The target is a VOC family protein from Pseudomonadota, and the sequence used may be a single domain of it. Its site combines a largely hydrophobic stretch of strands with two neighbouring loops.

Target sequence: MSKLDLATSGKPVTYVYVTDVDRGLAFYRDTLGLSVVEGSADPYGCFLDLPGGLLRLTKMGDHQPSPHPVLGFEVADIAGTVAGLRGRGVTMDMFEGFGQDADGVATMPDGMKLAFFKDADGNALTLSQPA

Starting nanobody, numbered sequentially along the chain: QVQLQESGGGLVQAGGSLRLSCAASGSTYGIHVNGWYRQAPGKQREFVAISVFGYTSQAGSVKGRFTISRDNAKNTVYLQMNSLEPEDTAVYYCNVQRDGGNYWGQGTQVTVSA

Predicted complex (target, then binder):
């Protein structure tokens, strides 16, 4: 049987809610370095390019952060990425007892590495480095 | 604003098992960092296990024997303790880390007899 086109060629769209689009852009465009899709701005937000997909940044004035991460990045060099984020003013989340190093990177038993941070609205984001 | 209540402690023989529960109430939305600590008489409280968005870590002394898990529908965190040793005897405390702060339960006694 043929696969659905979404499984073979669908481009994922991740929806992230923020209370203020300009503050959201300061984080996602300026701090993280994501590119705004030209012409995508509307009264409620805009789209940004992600590797392999899109981020829809949507204004919601009474938004409360999800209890779970809203976006994660798998990276080749998590130590380098964390250093870059910290150099741009991002505070990495620290959890007592989780075994994170001084920069906020934890190594799991299988060798996978993890780090956690938040956007300006408190939405949780993750980094992972495969074992 | 978060209240934590442990249960499931008791007396058990070495090699046995117990499951501790930690029920959360009050302002429980957004809890995703849950832990267990323990304190034996005359010793400092020590880390046992933590779950961060479902990723878990355990102290070396309990690795392979203790498992932390969560039932979101019940706002309850568990510590499954297998292959218990007399050295595991302690008061066990559950913990929530949120917004840079710590919330603690009252503790439950676990006693492991030889």
């Amino acid at each position: 049987m043929s696969k659905l086109d979404l499984a073979t060629s669908g481009k994922p769209v991740t929806y992230v809610y923020v209370t203020d689009v300009d503050r959201g852009l300061a984080f996602y465009r300026d701090t993280l370095g994501l590119s705004v899709v030209e012409g995508s701005a509307d009264p409620y937000g805009c789209f940004l390019d992600l590797p392999g997909g899109l981020l829809r940044l949507t204004k919601m004035g009474d938004h409360q952060p999800s209890p779970h991460p809203v976006l994660g990045f798998e990276v080749a060099d998590i130590a380098g990425t964390v250093a870059g984020l910290r150099g741009r003013g991002v505070t990495m989340d620290m959890f007592e007892g989780f075994g994170q190093d001084a920069d906020g990177v934890a190594t799991m038993p299988d060798g996978m590495k993890l780090a956690f941070f938040k956007d300006a609205d408190g939405n949780a984001l993750t980094l992972s480095q495969p074992a | 604003q978060v209240q934590l209540q442990e249960s499931g402690g008791g007396l058990v023989q070495a090699g046995g098992s117990l499951r501790l529960s930690c029920a959360a109430s009050g302002s429980t939305y957004g809890i995703h960092v849950n832990g267990w600590y323990r304190q034996a008489p005359g010793k400092q409280r020590e880390f046992v296990a933590i779950s961060v968005f479902g990723y878990t870590s355990q102290a070396g002394s309990v690795k392979g024997r203790f498992t932390i898990s969560r039932d979101n529908a019940k706002n309850t965190v568990y510590l499954q303790m297998n292959s218990l040793e007399p050295e595991d005897t302690a008061v066990y405390y559950c913990n929530v880390q949120r917004d840079g702060g710590n919330y603690w339960g009252q503790g439950t006694q676990v006693t492991v007899s030889a």

All structures and binding outcomes here were computed by a predictive model, and none was measured. Edits refer to the binder, and each trial was made on and compared with the template, the best design up to that point.

## Trial 1: positions 29 and 53

Tyr29Leu/Phe53Tyr changed a CDR1 residue lying against target Pro67 and a CDR2 ring covering target Pro67, His68, Pro69 and Phe116. The variant ranked higher and became the template. Leu29 only grazed Pro67, while Tyr53 kept the other three contacts. Binder Tyr37 took over from Gln97 in touching target Glu96 and hydrogen bonding to its backbone, and binder Ile50 left target Gly97. The interface may have settled differently, but neither edit can be credited alone.

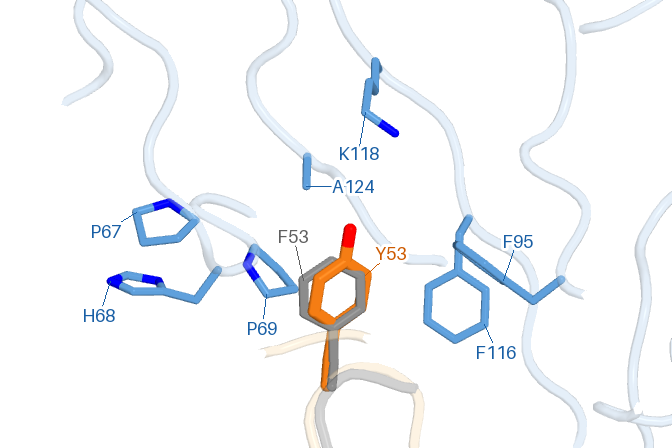
Phe53Tyr, with the old side chain in gray, the new one in orange and target residues, including Pro67, His68, Pro69 and Phe116, in blue. The close-ups each come from a single predicted structure, whose polar contacts are dashed; the description keeps to bonds found in a majority of the models.

## Trial 2: position 57

Ser57Asn lengthened a small CDR2 residue resting on target Phe98. The ranking held level, and the template stayed. Asn57 kept that contact and hydrogen bonded to the target's Gly97 backbone, while binder Arg45 formed a salt bridge with target Glu96. Such polar bonds may only repay the cost of displacing water.

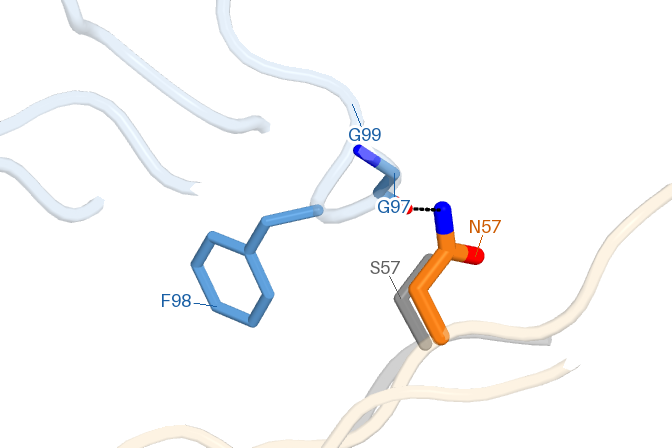
Ser57Asn beside target Gly97, Phe98 and Gly99.

## Trial 3: positions 33 and 57

Val33Phe/Ser57Gly enlarged the CDR1 residue touching target Phe95 and removed the side chain touching target Phe98. Predicted affinity fell sharply, and both edits were dropped. The model could not place the binder reliably. Crowding at Phe95 or a loosened CDR2 could have been responsible.

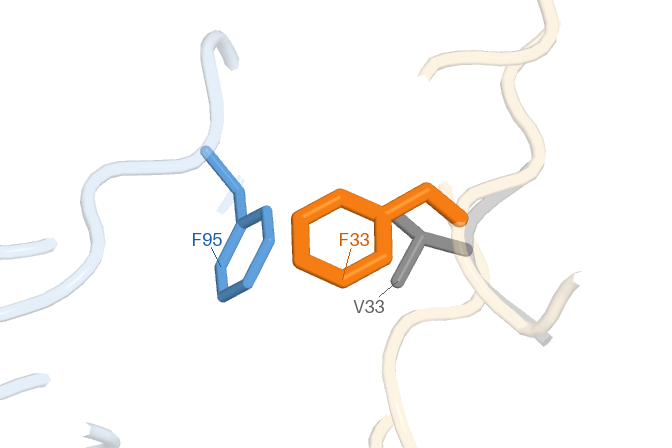
Val33Phe laid onto the earlier design's pose, next to target Phe95.

## Trial 4: positions 33 and 50

Val33Trp/Ile50Tyr put large rings in place of branched side chains that met target Phe95 and Phe98, respectively. This design ranked far lower and was discarded. No dependable binding arrangement emerged, perhaps because the two target rings left too little room for added bulk.

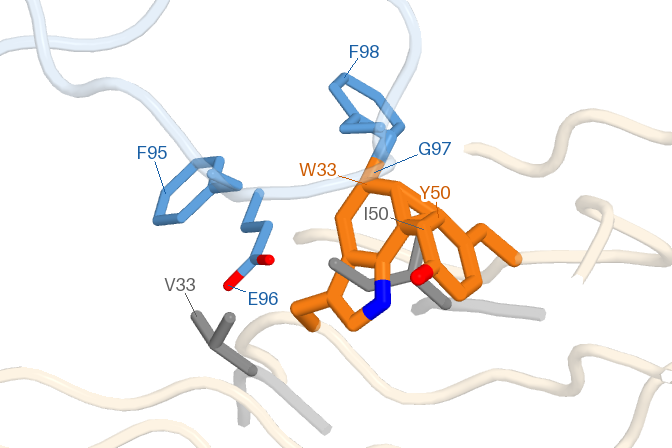
Val33Trp/Ile50Tyr with the target loop from Phe95 to Phe98.

## Trial 5: positions 53 and 55

Tyr53Gly/Tyr55Leu replaced two CDR2 rings, the first lying on target His68, Pro69 and Phe116, the second on target Phe98, Met112 and Leu114. The modelled interaction became much weaker, so the template was kept. The binder's position was left uncertain, plausibly because so much packing surface had gone at once.

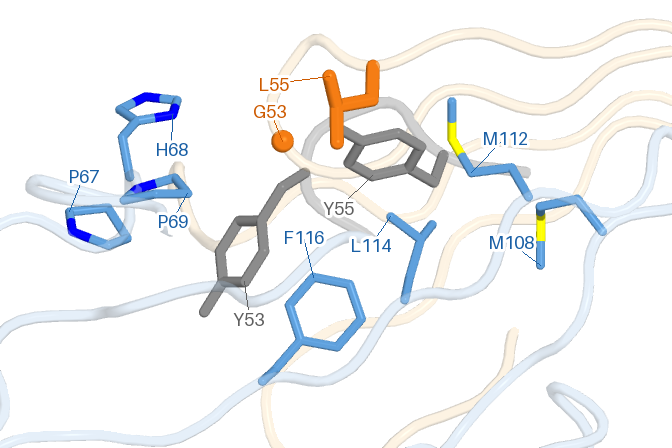
Tyr53Gly/Tyr55Leu near target His68, Pro69, Met112, Leu114 and Phe116.

## Trial 6: positions 52 and 97

Val52Pro/Gln97Ile altered a CDR2 valine nestled among target Phe95, Phe98 and Phe116, and a CDR3 glutamine that brushed target Met94, Phe95 and Glu96. A steep fall in predicted affinity ruled the pair out. Pro52 retained Phe95 and Phe98 but lost Phe116, and Ile97 only skimmed Phe95. Proline may have distorted CDR2, although losing the glutamine's amide could also have mattered.

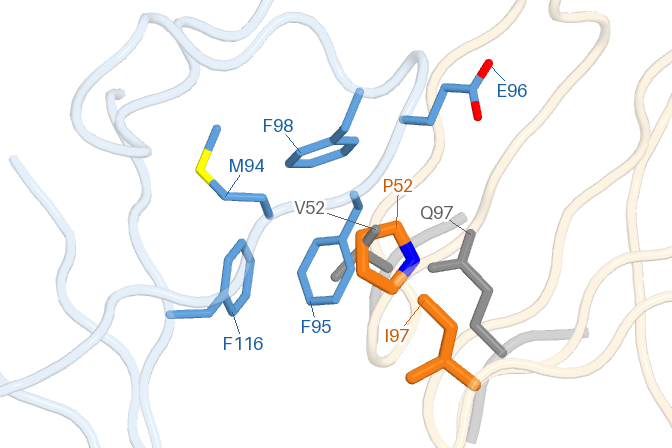
Val52Pro/Gln97Ile with target Met94, Phe95, Glu96, Phe98 and Phe116.

## Trial 7: positions 52 and 57

Val52Ile/Ser57Gly added one carbon amid the same three target phenylalanines and removed the serine side chain from target Phe98. The variant ranked much lower and was set aside, with no trustworthy model of the complex. The space around position 52 may be tight, but glycine at 57 also featured in the large drop of trial 3 and could account for this one.

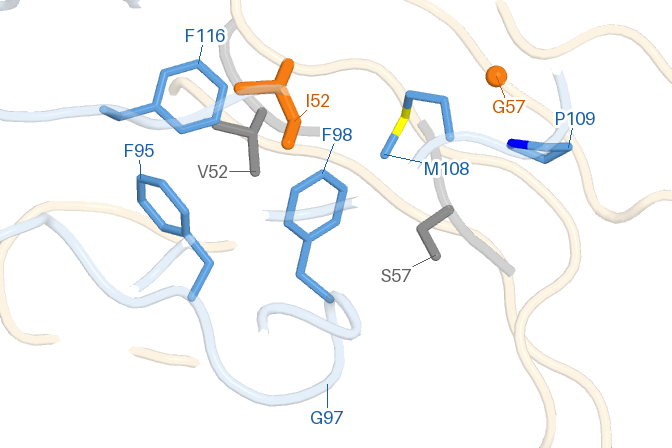
Val52Ile/Ser57Gly near target Phe95, Gly97, Phe98 and Phe116.

## Trial 8: position 99

Asp99Gln neutralised a CDR3 residue that had no consistent contact with the target. Predicted affinity was essentially unchanged, and the edit was not kept. Gln99 reached target Pro65, and binder Arg45 again paired with target Glu96. Both contacts were probably too peripheral to count.

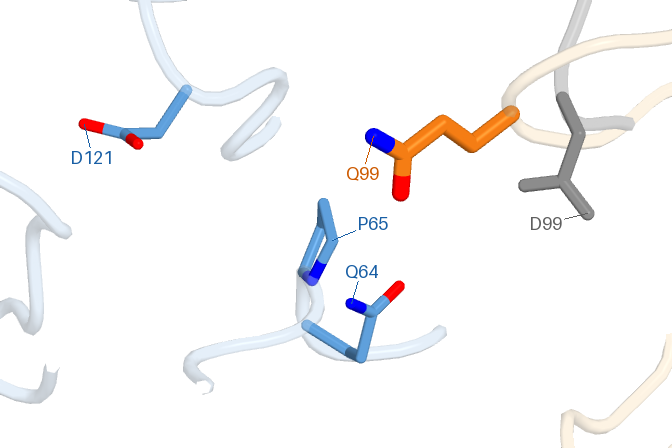
Asp99Gln near target Gln64, Pro65 and Asp121.

## Trial 9: position 53

Tyr53Leu exchanged the ring on target His68, Pro69 and Phe116 for a branched aliphatic group. The modelled interaction weakened drastically, and Tyr53 stayed. This single edit left the model unsure where the binder sat. Hydrophobicity alone was evidently insufficient, suggesting that this patch needed the reach and flat face of a ring.

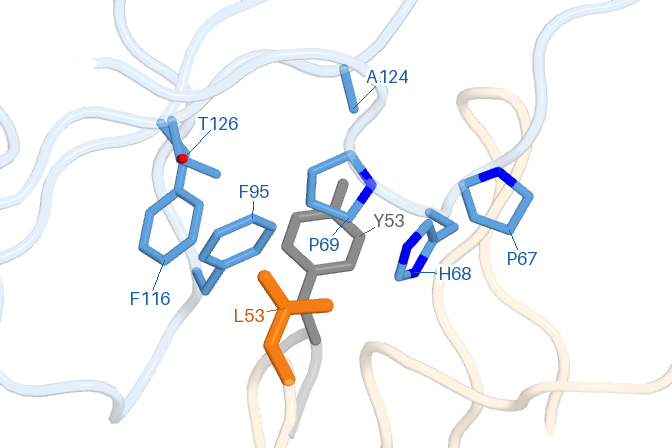
Tyr53Leu facing target His68, Pro69, Phe116 and Thr126.

## Trial 10: positions 52 and 55

Val52Tyr/Tyr55Met introduced a ring among target Phe95, Phe98 and Phe116 and took one away from target Phe98, Met112 and Leu114. The result ranked far below the template and went no further. It had no convincing docked structure. Tyrosine may have overfilled the first space, or flexible methionine may have covered the second poorly.

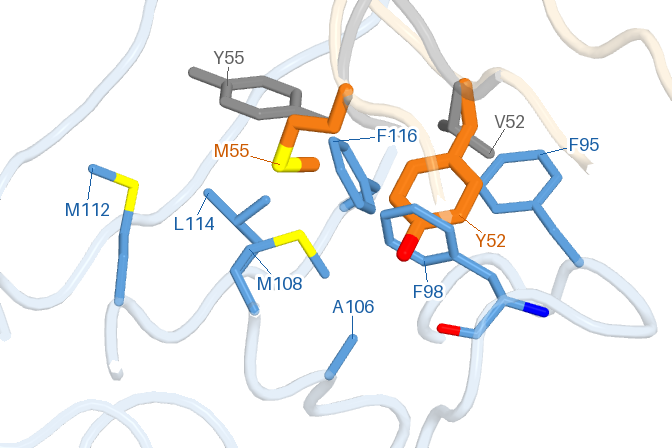
Val52Tyr/Tyr55Met laid onto the earlier design's pose, with target Phe95, Phe98, Met112, Leu114 and Phe116.

## Trial 11: position 32

His32Ala trimmed a CDR1 side chain that lay against target Pro67 and His68. Predicted affinity rose, making this the new template. Ala32 preserved both contacts, and binder Tyr53 now reached target Thr126. A methyl group apparently sufficed here, and removing the imidazole may have let the binder sit closer to the strands.

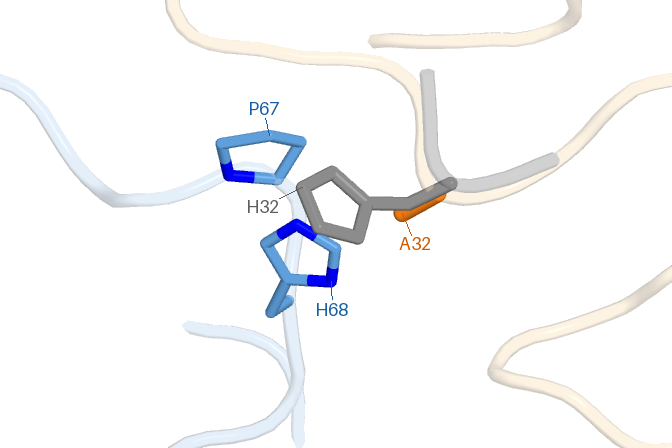
His32Ala against target Pro67 and His68.

## Trial 12: position 55

Tyr55Arg placed a long, charged side chain where the ring had covered target Phe98 and Leu114. It ranked lower and was not adopted. Arg55 held both contacts and added target Met108. Its aliphatic stem could still pack, but the charge was probably a poor match for these nonpolar neighbours.

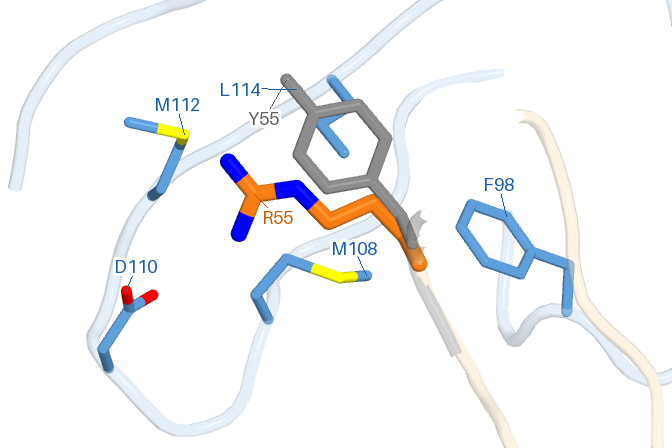
Tyr55Arg among target Phe98, Met108, Asp110, Met112 and Leu114.

## Trial 13: positions 53 and 55

Tyr53Asn/Tyr55Leu replaced one ring touching target Pro69, Phe116 and Thr126 and another touching target Phe98 and Leu114. The modelled interaction was far weaker, and the template stood. Asn53 retained only Pro69, while Leu55 made glancing contact with target Phe98, Met108 and Leu114. A salt bridge from binder Arg45 to target Glu96 appeared, but seemingly could not offset the lost packing.

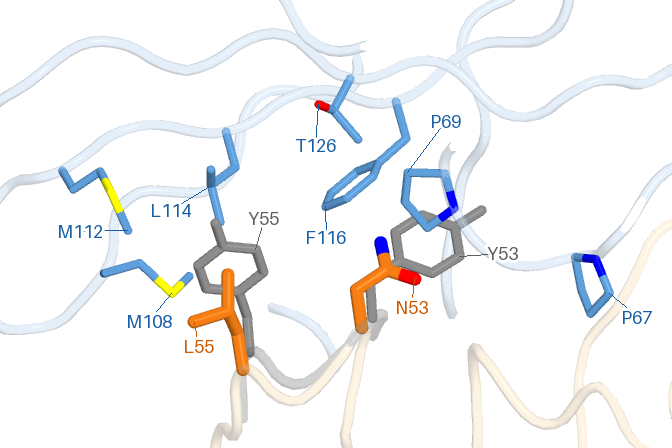
Tyr53Asn/Tyr55Leu near target Pro69, Met108, Leu114, Phe116 and Thr126.

## Trial 14: position 57

Ser57Asn again changed the serine on target Phe98, this time with Ala32 in the binder. The two designs ranked about equally, so serine remained. Asn57 once more touched Phe98 and bonded to the target's Gly97 backbone, reinforcing the impression that this hydrogen bond brought little net benefit.

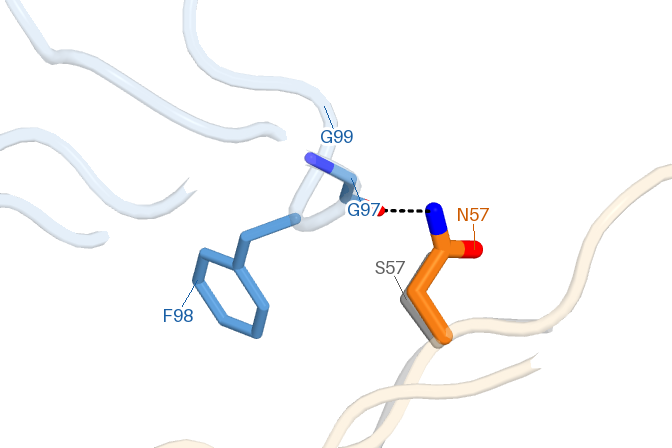
Ser57Asn alongside target Gly97, Phe98 and Gly99.

## Trial 15: positions 29 and 32

Leu29Thr/Ala32Glu made two CDR1 residues polar. Both had touched target Pro67, and the alanine also met His68. Predicted affinity fell, and neither edit was carried forward. Thr29 had no lasting contact, and Glu32 traded its packing for a salt bridge with target Lys118. Binder Tyr53 lost target Thr126, although Ile50 gained target Gly97 and Tyr55 gained target Phe116. Leaving the Pro67 loop probably cost more than these additions returned.

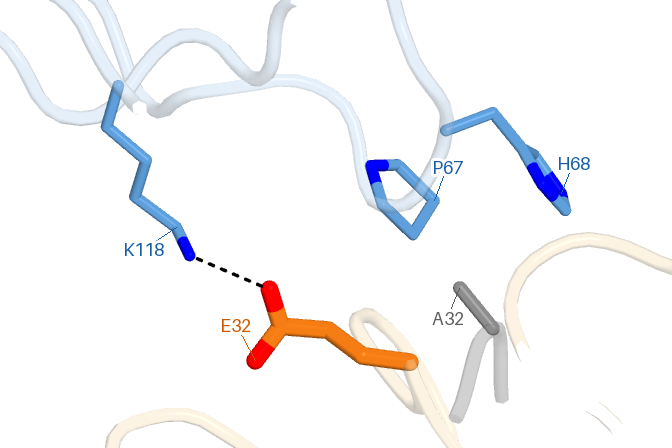
Ala32Glu with target Pro67, His68 and Lys118.

## Trial 16: positions 57 and 98

Ser57Val/Arg98Gln made the residue on target Phe98 nonpolar and neutralised a CDR3 arginine that only grazed target Pro67. The modelled interaction grew stronger, and the variant became the template. Val57 stayed on Phe98, Gln98 settled against Pro67, and binder Gln97 regained its hydrogen bond to the target's Glu96 backbone. Valine may suit the aromatic surface better, and glutamine may approach the proline more easily, but their contributions were not separated.

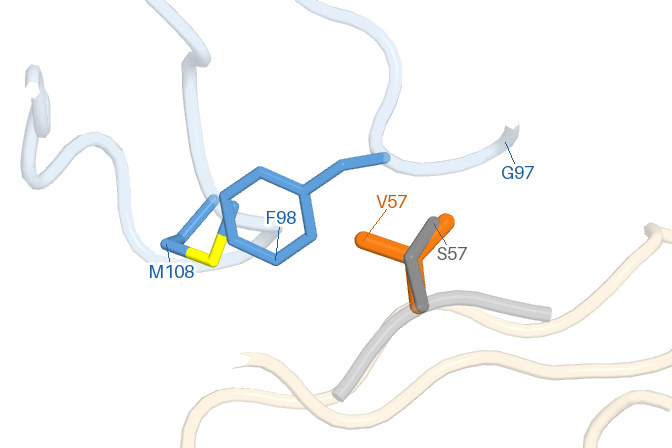
Ser57Val beside target Gly97, Phe98 and Met108.

## What the target wants

The best design came from trial 16 and carried Tyr29Leu/His32Ala/Phe53Tyr/Ser57Val/Arg98Gln. It ranked far higher than the starting nanobody, and its interface was predicted with confidence.

Final sequence: QVQLQESGGGLVQAGGSLRLSCAASGSTLGIAVNGWYRQAPGKQREFVAISVYGYTVQAGSVKGRFTISRDNAKNTVYLQMNSLEPEDTAVYYCNVQQDGGNYWGQGTQVTVSA

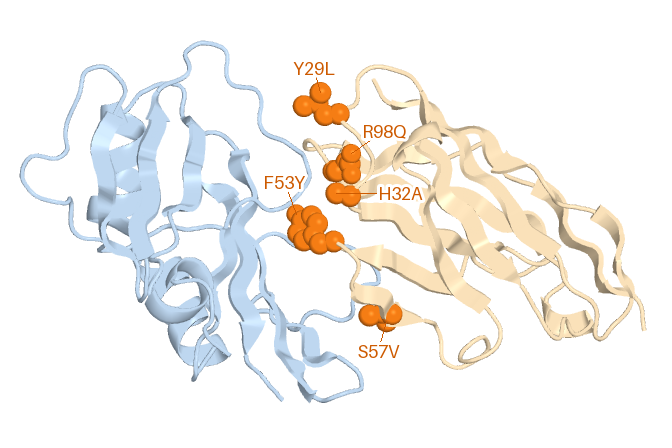
The whole final complex, with the target in pale blue, the binder in pale orange and side chains that differ from the start as orange spheres.

The predictions favored a hydrophobic interface carried mainly by CDR2. Binder position 53 needed an aromatic ring, finally a tyrosine on target Pro69, Phe116 and Thr126, and position 55 did best as tyrosine on target Phe98 and Leu114. Compact aliphatic residues at binder positions 33, 50, 52 and 57 met the target's Phe95, Phe98 and Phe116 cluster. Around this core, the model favored a small side chain at binder position 32 against target Pro67 and His68. The final design also set Leu29 on target Gln64, Gln98 on Pro67 and Phe47 on Gly97, with Tyr37 and Gln97 hydrogen bonding to the target's Glu96 backbone.

The predictions argued against removing the ring at 53 or putting arginine at 55. Added bulk at 33, 50 or 52, proline at 52 and glycine at 57 also looked risky, though each was tested only in combination. New salt bridges never accompanied a higher rank, so the predictions favored preserving close nonpolar packing over adding charge pairs.